The starting design was an antibody Fv modelled against bacterial uL24, a protein of the large ribosomal subunit. It sat across a patch of strands and adjoining loops, which it gripped with both VH and VL.

Target sequence: MSQSSNKFKVKKGDKVVVLSGKDRGKTGVVEQVLREKSRVIVEGVNIVKRHTKARPPANPQQASRNQQTGGVIEKAAAIHVSNVAVVSPASGKPTRVGFRFEDGRKVRVARRDSVDLDETKKTK

Starting design: VH: QVQLVQSGAEVKKPGASVKVSCKGSGYTFTDFGYHWVRQAPGQRLEWIGEIDPAVLWTKYNQKFKGRVTLTVDISASTAYMELSSLRSEDTAVYYCARFAPIIGFDIWGQGTLVTVSS VL: DVVMTQSPLSLPVTPGEPASISCRSSQSLLNEFGLQDLNWYLQKPGQSPQLLIYGASNRFSGVPDRFSGSGSGTDFTLKISRVEAEDVGVYYCMQDFQSPFTFGQGTKVEIK

Every structure and effect described here is a prediction, and none rests on a binding measurement. Binder residues are marked VH or VL and numbered sequentially along each chain, without an antibody numbering scheme.

In CDR-H3, VH Pro101, Ile102 and Ile103 covered a largely nonpolar surface around target Val17, Leu19 and Gly25. VL Phe33 lay alongside, reaching from target Leu19 to Arg96, while VH Val55 and Trp57 rested on the target loop from Pro89 to Ser91. Hydrogen bonds tied the binder to target Lys15, Arg24, Lys93, Arg96 and Arg112. This design was the first baseline, meaning the best design so far, on which a trial was built and against which it was judged.

## Trial 1: VH Ile102

Changing VH Ile102 to Thr was predicted to be very harmful. The isoleucine had packed against target Val17, Leu19, Gly25 and Pro94, and the variant could not be placed reliably on the target. Threonine is also branched but is shorter and polar, so it probably covered this nonpolar patch poorly. Isoleucine stayed.

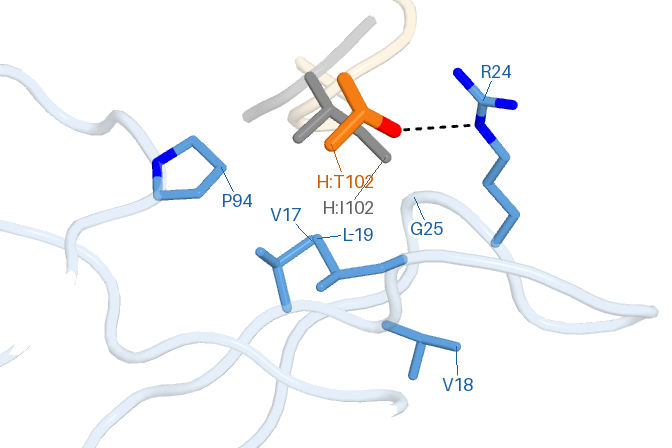
VH Ile102 to Thr, with the old side chain in gray, the new one in orange, and target residues including Val17, Leu19, Gly25 and Pro94 in blue. In every panel, a dashed line is a polar contact in that particular model; the text counts only contacts that most of the models share.

## Trial 2: VL Phe101

The VL Phe101 to Leu variant was expected to be a weaker binder and was set aside. The CDR-L3 ring had lain against target Lys93, whereas the binding arrangement with leucine was uncertain. In this baseline, a broad aromatic face may have supported the lysine's long side chain better.

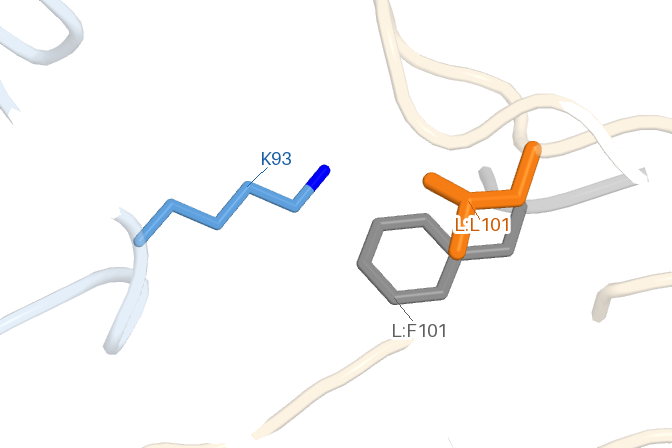
VL Phe101 to Leu beside target Lys93.

## Trial 3: VL Tyr54

Substituting VL Tyr54 to Gln made no appreciable difference to predicted binding. Glutamine at this framework position preserved the hydrogen bond to target Arg24, and VH Ile102 picked up a contact with the same arginine. The ring therefore seemed dispensable, but with nothing gained, the baseline kept tyrosine.

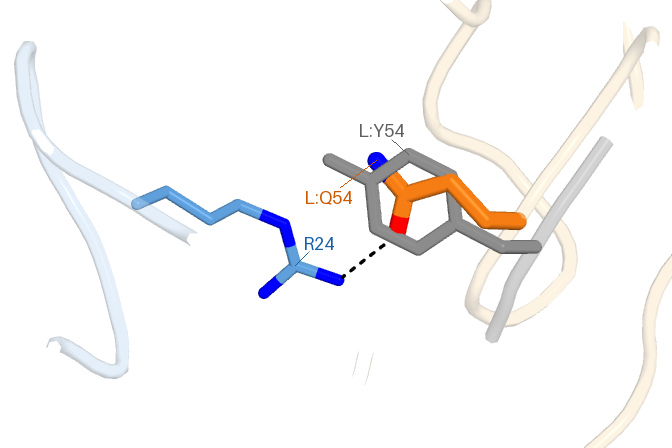
VL Tyr54 to Gln beside target Arg24.

## Trial 4: VH Val55

VH Val55 to Leu was predicted to be harmful and was dropped. Valine in CDR-H2 had rested on target Pro89, and leucine gave no dependable model of the complex. Since both are hydrophobic, the likely problem was shape, with the longer leucine fitting less well against the proline ring.

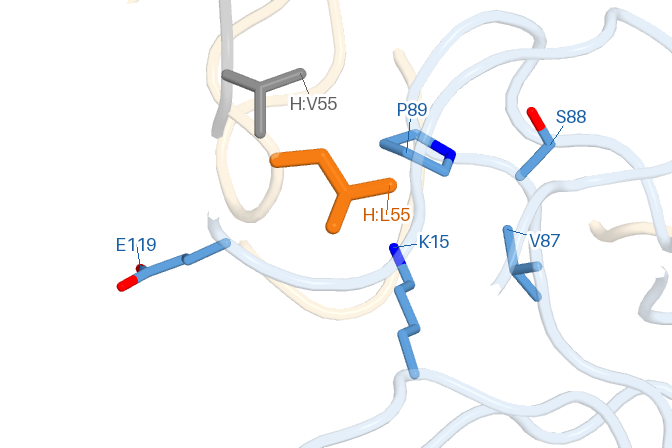
VH Val55 to Leu near target Lys15, Val87, Ser88 and Pro89.

## Trial 5: VL Asp37

With VL Asp37 to Trp, the design was expected to be a much weaker binder. The aspartate in CDR-L1 had only grazed target Arg112, yet its replacement left the antibody's placement in doubt. The bulky indole may have crowded the interface, and losing a negative charge near a basic surface may have added to the cost. Aspartate was retained.

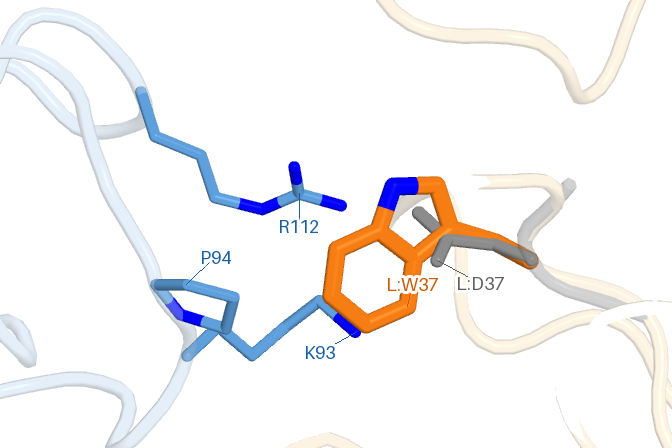
VL Asp37 to Trp, laid onto the earlier design's pose, with target Lys93, Pro94 and Arg112.

## Trial 6: VH Gly33

VH Gly33 to Val was predicted to be helpful. Glycine in CDR-H1 had made no consistent contact, while valine lightly brushed target Ala90, Ser91 and Gly92. It may have filled a small gap or stiffened its own loop, although such faint contacts do not settle the cause. The substitution entered the baseline.

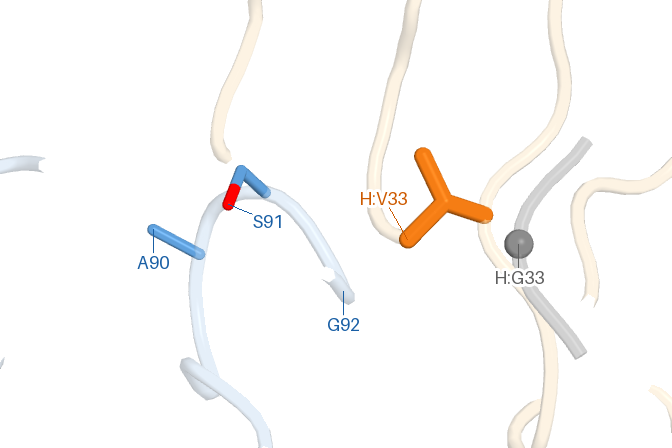
VH Gly33 to Val beside target Ala90, Ser91 and Gly92.

## Trial 7: VL Tyr54

A much weaker binder was expected from VL Tyr54 to Arg. Tyrosine had hydrogen-bonded to target Arg24, and the variant had no trustworthy bound arrangement. Repulsion between two neighbouring arginines was a plausible cause. The baseline did not change.

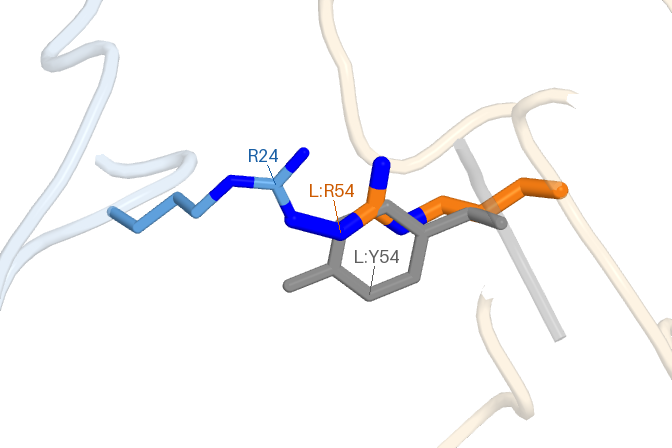
VL Tyr54 to Arg beside target Arg24.

## Trial 8: VH Pro101

The substitution VH Pro101 to Asn was predicted to be very harmful and was rejected. Proline had sat against target Val17, Thr27 and Val87, but with asparagine the complex could not be modelled with confidence. A polar amide probably suited this mostly nonpolar strand surface badly, and CDR-H3 also lost proline's restraint on its backbone.

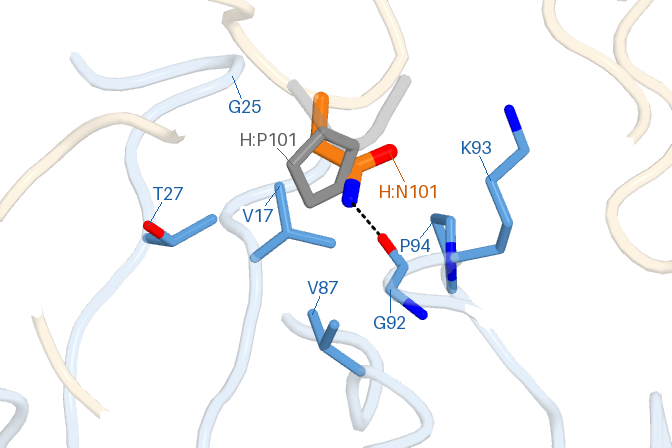
VH Pro101 to Asn among target residues including Val17, Thr27 and Val87.

## Trial 9: VL Tyr54

VL Tyr54 to Phe was predicted to be harmless, though it brought no advantage. Removing the hydroxyl ended the hydrogen bond to target Arg24, and the ring packed against the arginine instead. Together with the glutamine result, this suggested that either kind of contact could serve. Tyrosine remained in place.

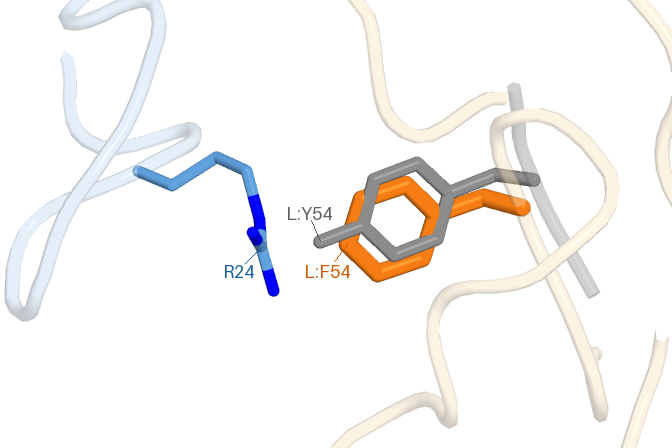
VL Tyr54 to Phe beside target Arg24.

## Trial 10: VH Pro101

The design carrying VH Pro101 to Phe was expected to be a far weaker binder. Proline's fit against target Val17, Thr27 and Val87 gave way to an uncertain placement of the antibody. Hydrophobicity alone was apparently insufficient: the large ring may have lacked room, or the loop may have depended on proline's shape. Proline was kept.

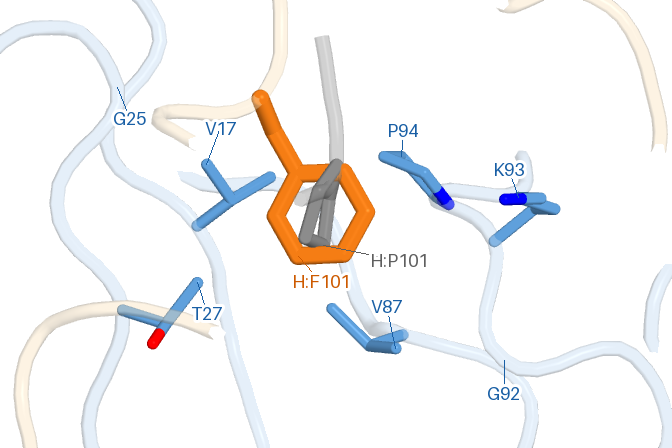
VH Pro101 to Phe among target residues including Val17, Thr27 and Val87.

## Trial 11: VL Asn58

Predicted binding stayed about level with VL Asn58 to Gln. Both amides at this CDR-L2 position hydrogen-bonded to target Arg24, and the longer glutamine also lay against it. The added contact brought no evident benefit, so the substitution was not carried forward.

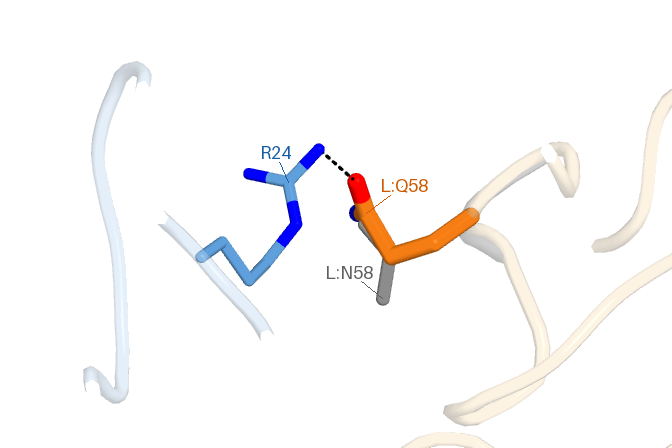
VL Asn58 to Gln beside target Arg24.

## Trial 12: VH Phe99

VH Phe99 to Leu gave a design expected to be a stronger binder. Both side chains packed against target Lys93 from CDR-H3, but the lysine's other partners changed: VL Asp96 gained a salt bridge to it, and VL Phe101 lost its contact. The smaller leucine may have let the lysine settle closer to the aspartate. This variant, still carrying VH Val33, became the baseline.

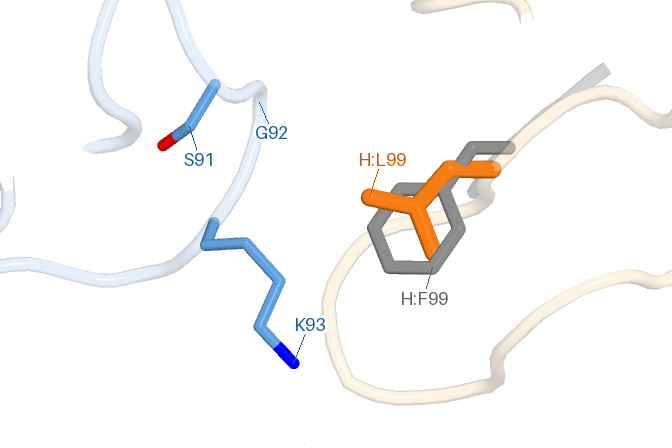
VH Phe99 to Leu near target Ser91, Gly92 and Lys93.

## Trial 13: VL Phe33

Changing VL Phe33 to Tyr was predicted to be very harmful. The CDR-L1 phenylalanine had nestled among target Leu19, Ala85, Pro94, Thr95 and Arg96. Tyrosine kept that packing except at Arg96, and formed hydrogen bonds to the target backbone at Thr95 and Arg96. Those bonds may not have repaid the cost of taking a hydroxyl out of water and disturbing the ring's fit, but the contacts alone did not explain so large a loss. Phenylalanine stayed.

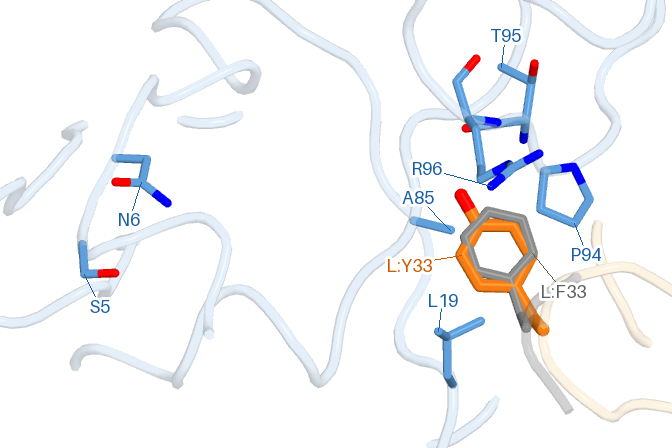
VL Phe33 to Tyr with target residues including Leu19, Ala85, Pro94, Thr95 and Arg96.

## Trial 14: VH Pro101

A weaker binder was expected from VH Pro101 to Ala, and it was not adopted. Alanine still touched target Val17 but no longer reached Thr27 or Val87. The setback was milder than those with asparagine and phenylalanine, consistent with a site that preferred a compact nonpolar residue and was best filled by proline.

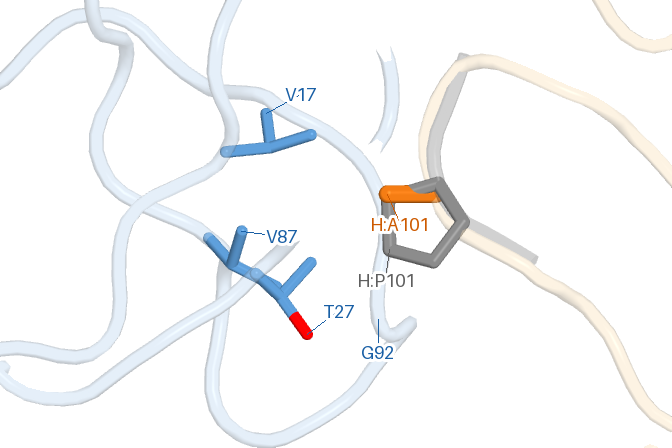
VH Pro101 to Ala with target Val17, Thr27, Val87 and Gly92.

## Trial 15: VH Asp52

VH Asp52 to Ser was predicted to be very helpful. Aspartate in CDR-H2 had simply rested against target Ala90. Serine kept that contact and added a hydrogen bond to the backbone of target Pro89. Its hydroxyl can donate to a backbone carbonyl, which a charged aspartate cannot, so the gain probably reflected the new bond, the removal of a poorly placed charge, or both. Serine joined the baseline.

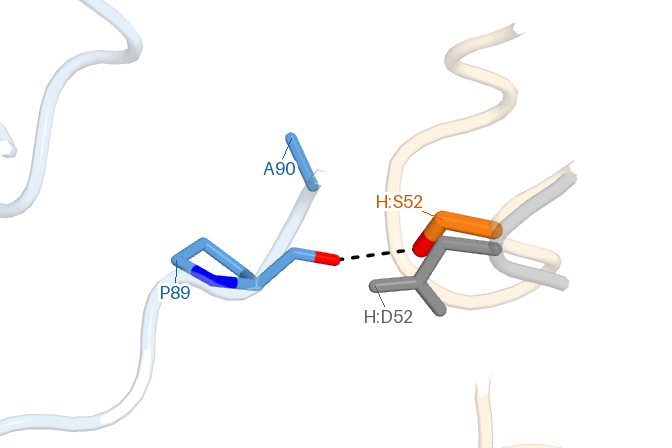
VH Asp52 to Ser beside target Pro89 and Ala90.

## Trial 16: VL Tyr54

On the updated baseline, VL Tyr54 to Arg was again predicted to be very harmful. Tyrosine had both packed against and hydrogen-bonded to target Arg24, whereas arginine brought a positive charge close to it, supporting repulsion as the explanation. A new contact between VH Ile102 and target Arg24 did not compensate, and the substitution was discarded.

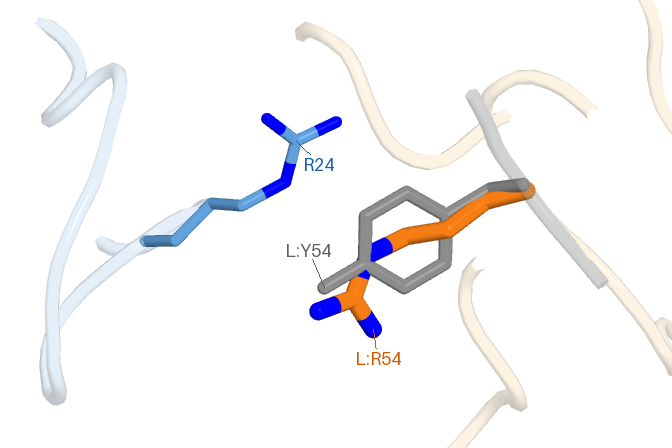
VL Tyr54 to Arg next to target Arg24.

## The final design and what the target favored

The best design came from trial 15 and combined VH Gly33 to Val, VH Asp52 to Ser and VH Phe99 to Leu. It was expected to be a much stronger binder than the starting design, and its interface was modelled with confidence.

Final design: VH: QVQLVQSGAEVKKPGASVKVSCKGSGYTFTDFVYHWVRQAPGQRLEWIGEISPAVLWTKYNQKFKGRVTLTVDISASTAYMELSSLRSEDTAVYYCARLAPIIGFDIWGQGTLVTVSS VL: DVVMTQSPLSLPVTPGEPASISCRSSQSLLNEFGLQDLNWYLQKPGQSPQLLIYGASNRFSGVPDRFSGSGSGTDFTLKISRVEAEDVGVYYCMQDFQSPFTFGQGTKVEIK

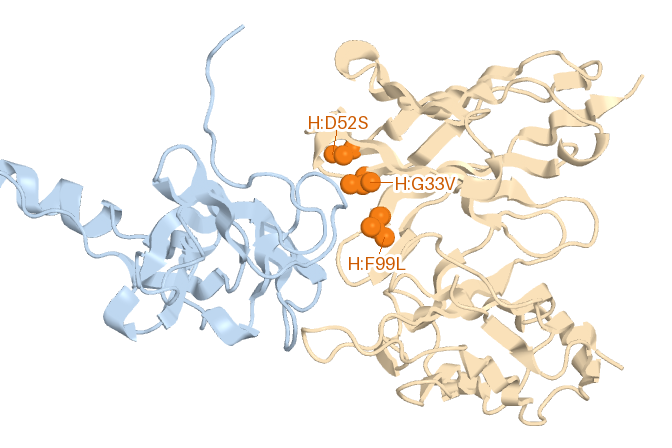
The whole final complex, with the target in pale blue, the binder in pale orange and the side chains that differ from the start as orange spheres.

The predictions favored a closely fitted nonpolar core: proline at VH 101, isoleucine at VH 102 and phenylalanine at VL 33, covering the surface around target Val17, Leu19, Val87 and Pro94. Along the target loop from Pro89 to Gly92, they preferred modest side chains, with valine at VH 33 and VH 55 and a small hydrogen-bond donor, serine, at VH 52. VH Trp57 also lay on this loop but was never varied.

At target Lys93, the preferred arrangement paired packing by VH Leu99 with a salt bridge from VL Asp96. Target Arg24 was more tolerant, accepting neutral partners such as tyrosine, phenylalanine or glutamine at VL 54 and either amide at VL 58.

The predictions argued against added polarity in the core, even when it made hydrogen bonds, and against shrinking VH 101. They also disfavored extra bulk at VH 55, VH 101 or VL 37, leucine at VL 101 in the starting design, and a positive charge facing target Arg24.